# Fitting a helical minibinder to the MinC C-terminal domain

The site poses a problem of mixed chemistry. Its strands expose leucine, isoleucine and phenylalanine side chains among charged groups, with flanking loops that add more charges and a tryptophan. A binder has to cover the nonpolar surface without burying polar groups that lack partners. The target is a Campylobacterales protein containing the C-terminal domain of the septum formation inhibitor MinC.

Target sequence: MKVKQYSVKVFEINIESQSSFLTFMDKNIIMLKHYLIYLRGEITPAIEEYLNKNDITYTTRLSLSDTKHQDLVLKQSDLKIIDEIVRSGQDIKVASDLLILNRVNSGAKLQVEGNLIITGVVDGMIFCNGDFMLVKTSSKAMIVFNGVEIDGSLLQNKFNKIIFNGDEIIVTPIAKEPKWA

Starting 64-residue minibinder: GEERYSKKEFKERARELARRGEITQDQANLAIEAIDKTKGELTEEQFEFIIAYAIFKSRFFKKQ

Co-folded model of the target and the binder:
């Protein structure tokens, strides 16, 4: 038995409709033949016929221990701003970065997939999956960052920069307001 | 501060920071975009946090 190991670049495609998929494939077929194509969504008979006819190497299952993916994006900043108090009973869900220019009261919940900065004191619950946070919390706050609950005693009444560097979470207190120079 | 200033004034201040080389032009552009999304006048403290956002966001773009 012979064994070889090598790396292959993967192009992930989320199929939203048959027509849009086939149009995309026709425009990009020359480039896509150099990739392993990971298809998500419904593979119709027409899509299957297209893939076979053009000898496209594809899979519908790509399950590895690491689920991080790179997006092909012509990047614009995607940021939501809330400049009012976040009040008790509010449940705010944001898929982007979030900047809050006020306080977050006890009984409020934030669920943020992007980066988070809050200029006022946080007394509520925060769930954030971004690369960084900047927050000032009381002992009442609960913070979960990338699946890890942050010890609230370390954050009490100080602005803290909280970073996920790919391996670990680093909490750095900021002695003053952020300084750009 | 508690003093509030116009969004136009803070956008020009962000441009001036870039002209002096204290932030990059990309960081100034991010800050200006964020200022445009605010509803009213801003405090100097709020402006400092917007600049900090632009700086931190720019640093993490390299992970792409």
């Amino acid at each position: 038995m012979k064994v070889k190991q090598y790396s292959v670049k993967v192009f992930e495609i989320n199929i939203e409709s048959q027509s849009s998929f086939l149009t995309f494939m026709d425009k990009n077929i020359i480039m896509l033949k150099h990739y392993l194509i990971y298809l998500r969504g419904e593979i119709t008979p027409a899509i299957e016929e297209y893939l076979n006819k053009n000898d496209i190497t594809y899979t519908t299952r790509l399950s590895l221990s690491d689920t991080k993916h790179q997006d092909l994006v012509l990047k614009q900043s995607d940021l939501k701003i809330i400049d009012e108090i976040v009040r008790s009973g509010q449940d705010i869900k944001v898929a982007s970065d979030l900047l809050i220019l006020n306080r977050v009261n006890s009984g409020a919940k934030l669920q943020v997939e992007g980066n988070l900065i809050i200029t006022g004191v946080v007394d509520g619950m925060i769930f954030c999956n971004g690369d960084f946070m900047l927050v000032k919390t009381s002992s009442k706050a609960m913070i979960v960052f990338n699946g890890v609950e942050i010890d609230g005693s370390l954050l009490q009444n100080k602005f803290n920069k909280i970073i996920f560097n790919g391996d670990e979470i680093i909490v750095t207190p900021i002695a003053k307001e952020p300084k750009w120079a | 501060g508690e003093e509030r200033y116009s969004k136009k004034e803070f956008k020009e201040r962000a441009r001036e920071l870039a002209r002096r080389g204290e932030i990059t032009q990309d960081q100034a552009n991010l800050a200006i975009e964020a200022i445009d999304k605010t509803k009213g006048e801003l405090t100097e403290e709020q402006f400092e946090f917007i600049i900090a956002y632009a700086i931190f966001k720019s640093r993490f773009f390299k992970k792409q």

All structures and outcomes here are model predictions, and experiments might show otherwise. The starting binder meets the target mainly through its third helix, and each variant is made from the running best and compared with it.

## E22->L and F56->L

The predicted interface with E22->L and F56->L is likely better than that of the starting design. In a binder loop, E22 rests against target W180, which leucine only grazes. On helix 3, L56 keeps the phenylalanine's contacts with target F132 and K161 but gives up L134, and the pose shifts. Fewer contacts do not explain an improvement, and neither mutation is tested alone. Both are carried forward.

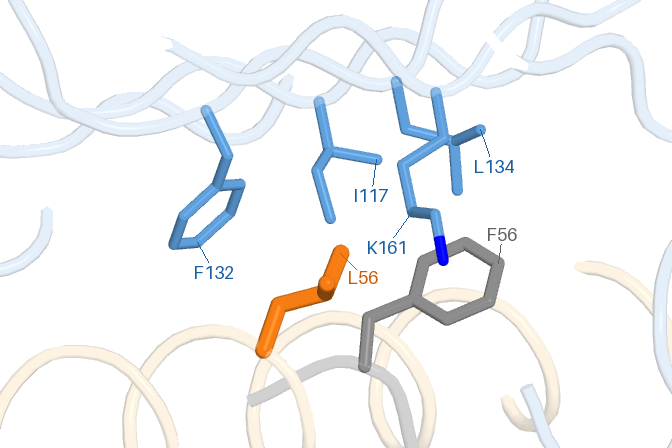
Binder F56->L beside target I117, F132, L134 and K161, with the old side chain gray, the new one orange and target residues blue. In every panel, a dashed line is a polar contact in that particular model; some don't hold up in repeat predictions, and the text doesn't count them.

## E45->R

After E45->R, the binder is predicted to gain affinity over the running best. The helix 3 glutamate has no lasting target contact, whereas arginine reaches target T119, hydrogen-bonds to its backbone and forms a salt bridge with target E177. These new links plausibly account for the gain. As the pose adjusts, binder K37 picks up target L79 and binder K39 leaves target D83. R45 joins the running best.

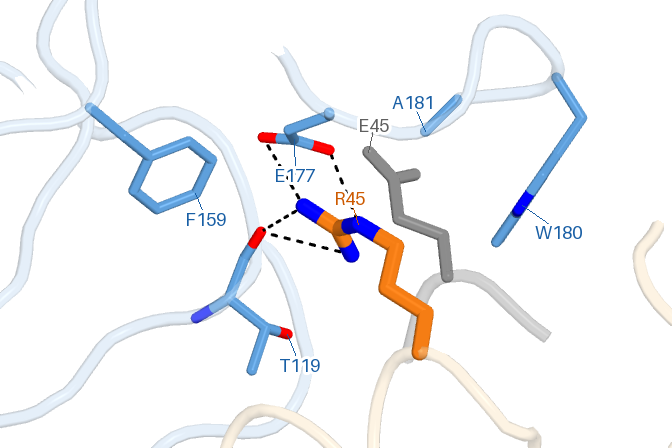
Binder E45->R with target T119, F159, E177 and W180.

## E2->W, L42->A, I50->R and Y53->H

With E2->W, L42->A, I50->R and Y53->H in place, modelled binding is far weaker than for the running best. No reliable pose emerges, so only the old contacts can be read. Binder E2 has none that persist, while L42 and I50 brush target L101 and L99. Binder Y53 lies against target L79, I117 and F132 and hydrogen-bonds to D97. Losing it is the likeliest cause, although arginine beside a target leucine could also hurt. All four are discarded.

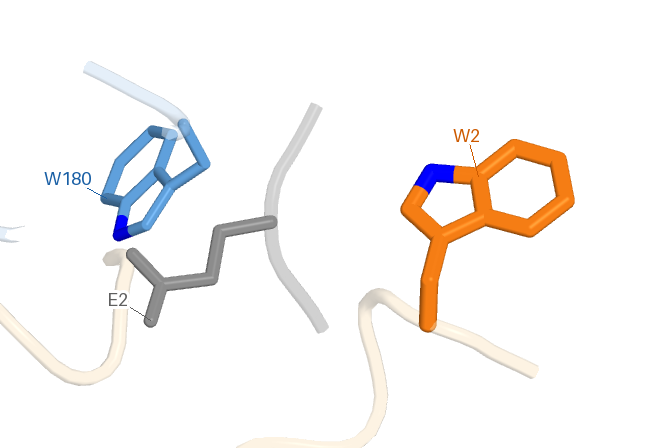
Binder E2->W laid onto the earlier design's pose, with target W180.

## A52->N

The modelled interface for A52->N is likely worse than that of the running best. This helix 3 alanine sits just within reach of target I117 and L134. Asparagine presses on L134 but makes no hydrogen bond to the target, so in this setting its amide may be losing water without compensation. The running best keeps A52.

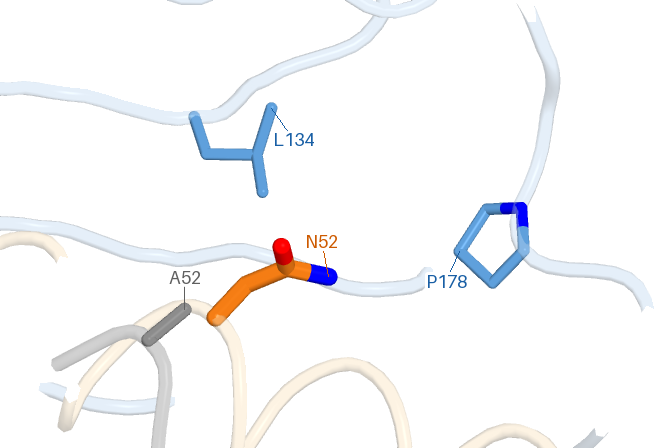
Binder A52->N with target L134 and P178.

## L22->Y and A52->N

After L22->Y and A52->N, the prediction is a loss in affinity relative to the running best. Binder L22 by now has no stable contact, and tyrosine reaches target W180. Binder N52 again meets target L134 without a hydrogen bond. In the shifted pose, binder R45 and I50 gain target F159 and L99, but R45 loses its salt bridge to E177. The added packing does not rescue A52->N, and the pair is dropped.

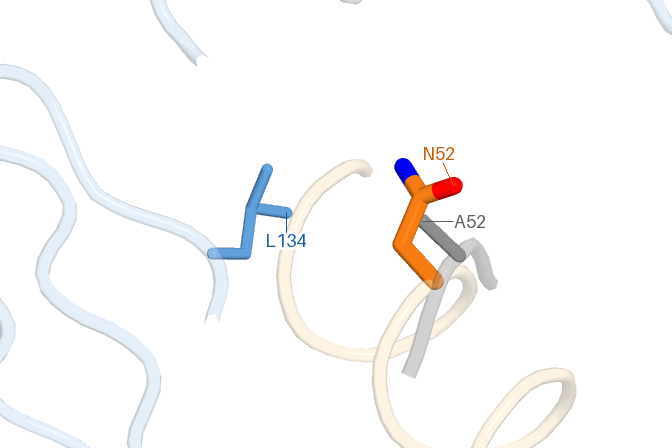
Binder A52->N next to target L134.

## L42->M and Y53->R

With L42->M and Y53->R in place, binding is predicted to be far weaker than for the running best, and the binder cannot be placed with confidence. Its loop residue L42 only skims target L101, so suspicion falls on Y53. Arginine could in principle pair with target D97, but it would bring charge to the nonpolar patch that the tyrosine ring covers. This remains an inference, since position 42 changes too. Neither mutation is kept.

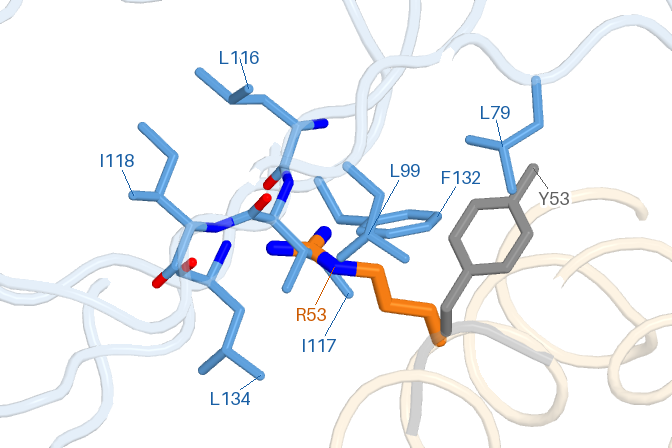
Binder Y53->R laid onto the earlier design's pose, among target L79, L99, I117, F132 and L134.

## E2->M and F49->L

The computed interface with E2->M and F49->L is likely worse than that of the running best. Binder position 2 makes no steady contact as either residue. On helix 3, F49 spans target I117, T119, L134 and F159, while leucine retains only T119 and F159. The pose moves, bringing binder T38 and L42 onto target L101 but breaking the hydrogen bond and salt bridge of binder R45. The variant is set aside.

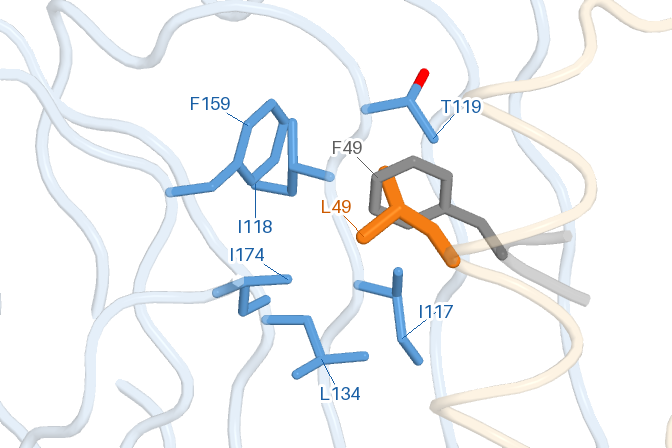
Binder F49->L among target I117, T119, L134, F159 and I174.

## R45->S, I50->M, L56->R and K62->M

After R45->S, I50->M, L56->R and K62->M, the binder shows a large predicted loss in affinity relative to the running best. Serine gives up the arginine's links to target T119 and E177, merely grazing the latter. Binder R56 still lies on target F132 and K161, but now sets one positive charge beside another. In the altered pose, binder M50 gains packing on target L99 and L101, and binder M62 brushes target M31. Lost polar bonds and repulsion probably both contribute, and none of the four is retained.

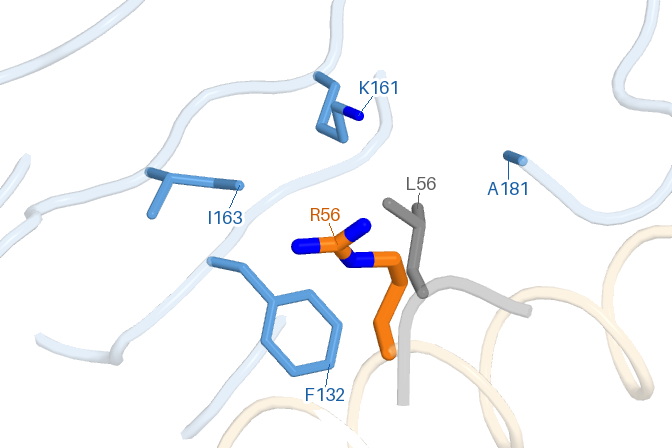
Binder L56->R with target F132, K161 and I163.

## F49->L

With F49->L alone in place, predicted binding is weaker than for the running best. Leucine again loses target I117 and L134, the pose shifts, and binder R45 forfeits its polar bonds. A new hydrogen bond from binder Q46 to target T119 and extra packing on target L101 do not compensate. This mutation is thus enough to cause a loss, probably because leucine cannot cover as much surface as the ring. F49 stays.

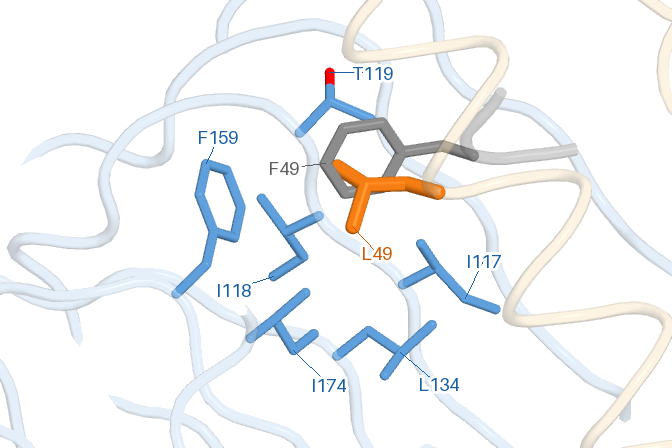
Binder F49->L with target I117, T119, L134, F159 and I174.

## T38->V, R45->D, E48->L and A52->N

The predicted interface for T38->V, R45->D, E48->L and A52->N is likely better than that of the running best. Binder E48 hardly reaches target P178, but leucine nestles among target F159, I174, K176 and W180, a largely nonpolar setting that suits it. Binder N52 now contacts target I174 and hydrogen-bonds to the backbone of A175, giving the amide a partner it lacked earlier.

Binder D45 trades the arginine's polar bonds for contact with target F159, so those bonds appear dispensable in this shifted pose. In the binder loop, position 38 moves from target I81 to L101, and binder F49 extends to target V135. No single mutation can take the credit, and all four are carried forward.

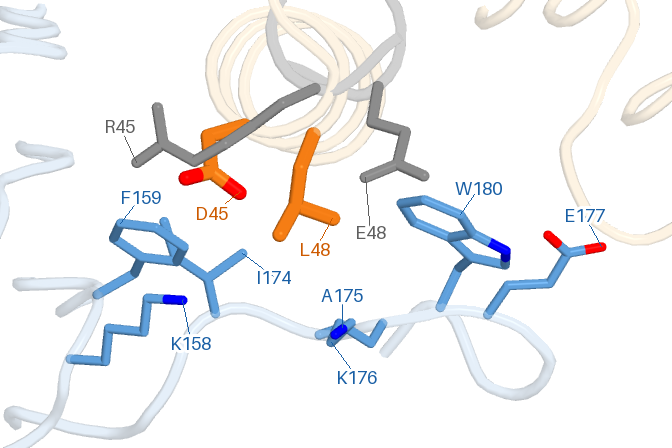
Binder E48->L and R45->D with target F159, I174, A175, K176, E177 and W180.

## F49->T

After F49->T, the binder is expected to show a large loss in affinity relative to the running best. Threonine keeps target T119 and F159 but abandons I117, L134, V135, K136 and I174, probably leaving a gap at the center of the interface. Binder L48 and D45 also lose target F159. D45 gains a salt bridge with target K176, while binder E44 approaches the like charge of target E177. The mutation is rejected.

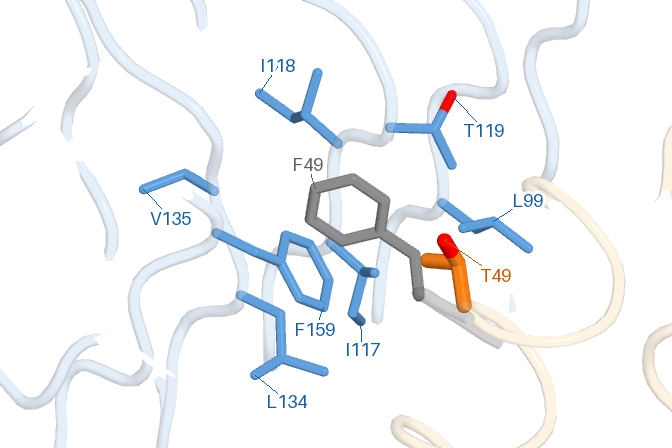
Binder F49->T among target I117, T119, L134, V135 and F159.

## E33->L and Q46->H

With E33->L and Q46->H in place, modelled binding is about the same as for the running best. On helix 2, binder E33 skims target S77, and leucine makes no lasting contact. Histidine keeps the glutamine's packing on target L101 and T119 and its hydrogen bond to the L101 backbone, but loses the bond to T119. Binder K37 swaps a backbone hydrogen bond to target L79 for packing. The changes seem minor or offsetting, and the running best stands.

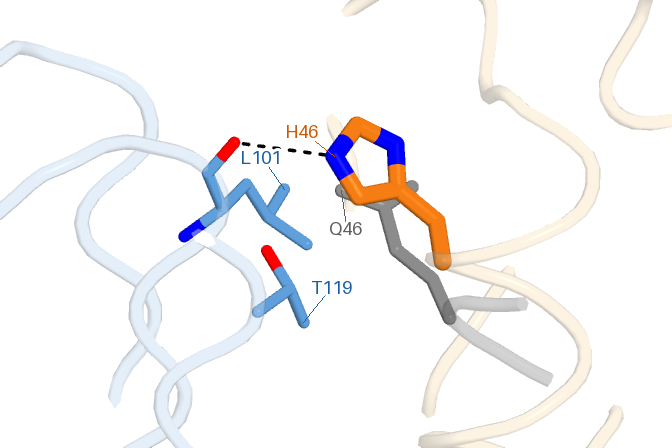
Binder Q46->H with target L101 and T119.

## D26->N

The computed interface for D26->N is likely equal to that of the running best. Neither side chain at this helix 2 position holds a target contact, which may be why removing the charge matters little. D26 remains.

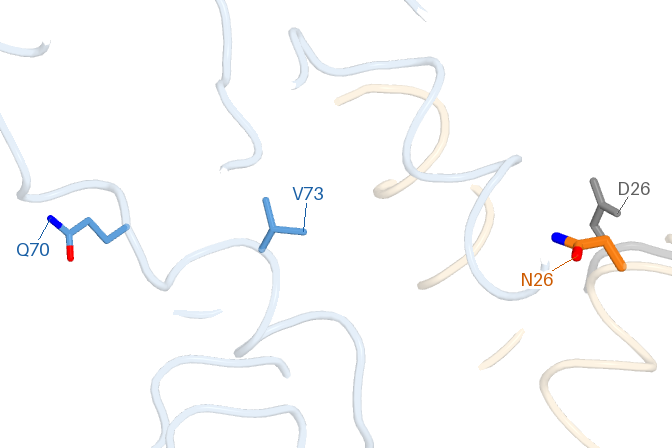
Binder D26->N with target Q70 and V73.

## D26->E

After D26->E, the binder shows predicted parity in affinity with the running best. Glutamate keeps the charge and adds a methylene, yet still finds no steady partner on the target. It is not adopted.

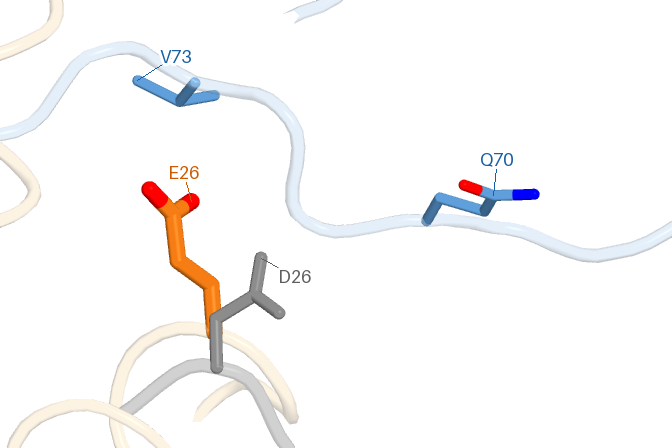
Binder D26->E with target Q70 and V73.

## F49->L and F60->V

With F49->L and F60->V in place, binding is predicted to be weaker than for the running best. Binder L49 once more holds only target T119 and F159. Farther along helix 3, F60 covers target D131, F132 and I163, whereas valine reaches only D131. The pose shifts, and binder L42 and Q46 lose packing on target L101. Both mutations shrink nonpolar coverage, though their shares of the loss cannot be separated. Both phenylalanines stay.

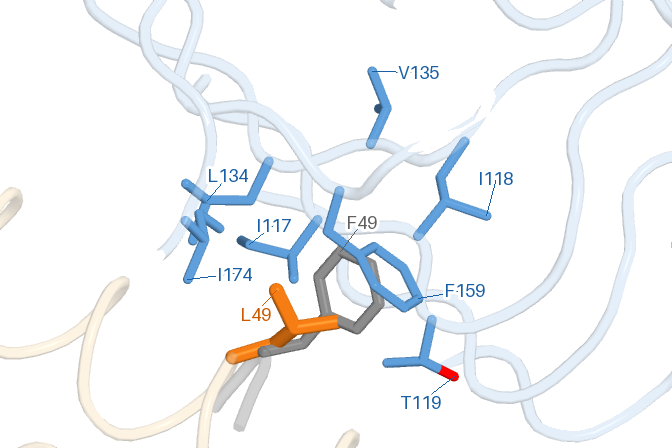
Binder F49->L beside target I117, T119, L134, V135, F159 and I174.

## E2->P

The modelled interface with E2->P is likely equal to that of the running best. Neither residue at the binder's N-terminal end engages the target steadily, and binder F49 sheds its contact with target K136 at no evident cost. E2 is retained.

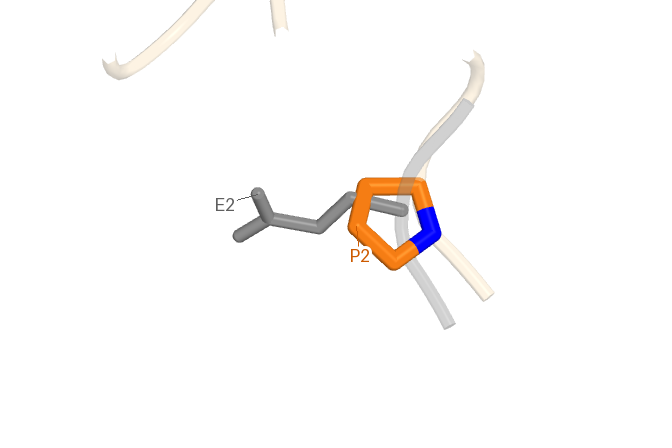
Binder E2->P, with no target residue close enough to be drawn.

## What this target wants from a binder

The best design overall differs from the start by E22->L, T38->V, E45->D, E48->L, A52->N and F56->L. Its interface is modelled with confidence, and its predicted binding is far better than that of the start.

Final sequence: GEERYSKKEFKERARELARRGLITQDQANLAIEAIDKVKGELTEDQFLFIINYAILKSRFFKKQ

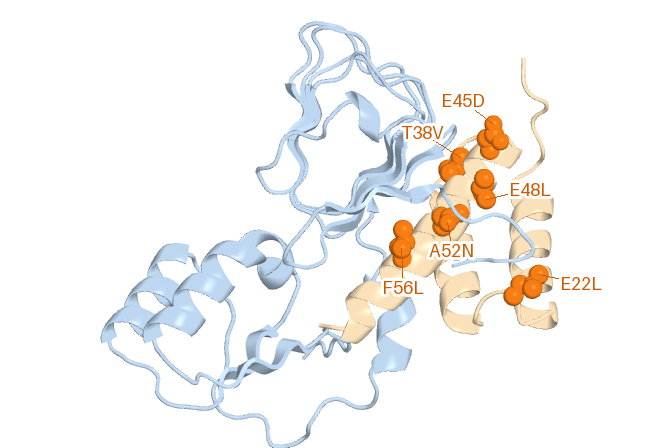
The whole final complex, with the target pale blue, the binder pale orange and side chains that differ from the start as orange spheres.

The predictions favor a broad nonpolar face on helix 3, anchored by phenylalanine at binder position 49 over target I117, L134 and F159. They also favor keeping binder Y53, whose ring covers nonpolar residues while it hydrogen-bonds to target D97, although it is never changed alone. Binder L56 and F60 continue this face across target F132, and binder L48, I51 and I55 gather around target W180.

Polar side chains appear to fit where they have partners: binder Q46 with target T119 and the L101 backbone, binder K57 with target D97, and binder N52 when it can reach the target A175 backbone. Position 45 depends on context, with arginine favored in one pose and aspartate accepted in another. Binder positions 2 and 26 offer little to gain with the residues tried.

The predictions argue against smaller side chains at binder position 49 and, less directly, against replacing Y53, leaving an unpaired amide on target L134 or placing a positive charge beside target K161.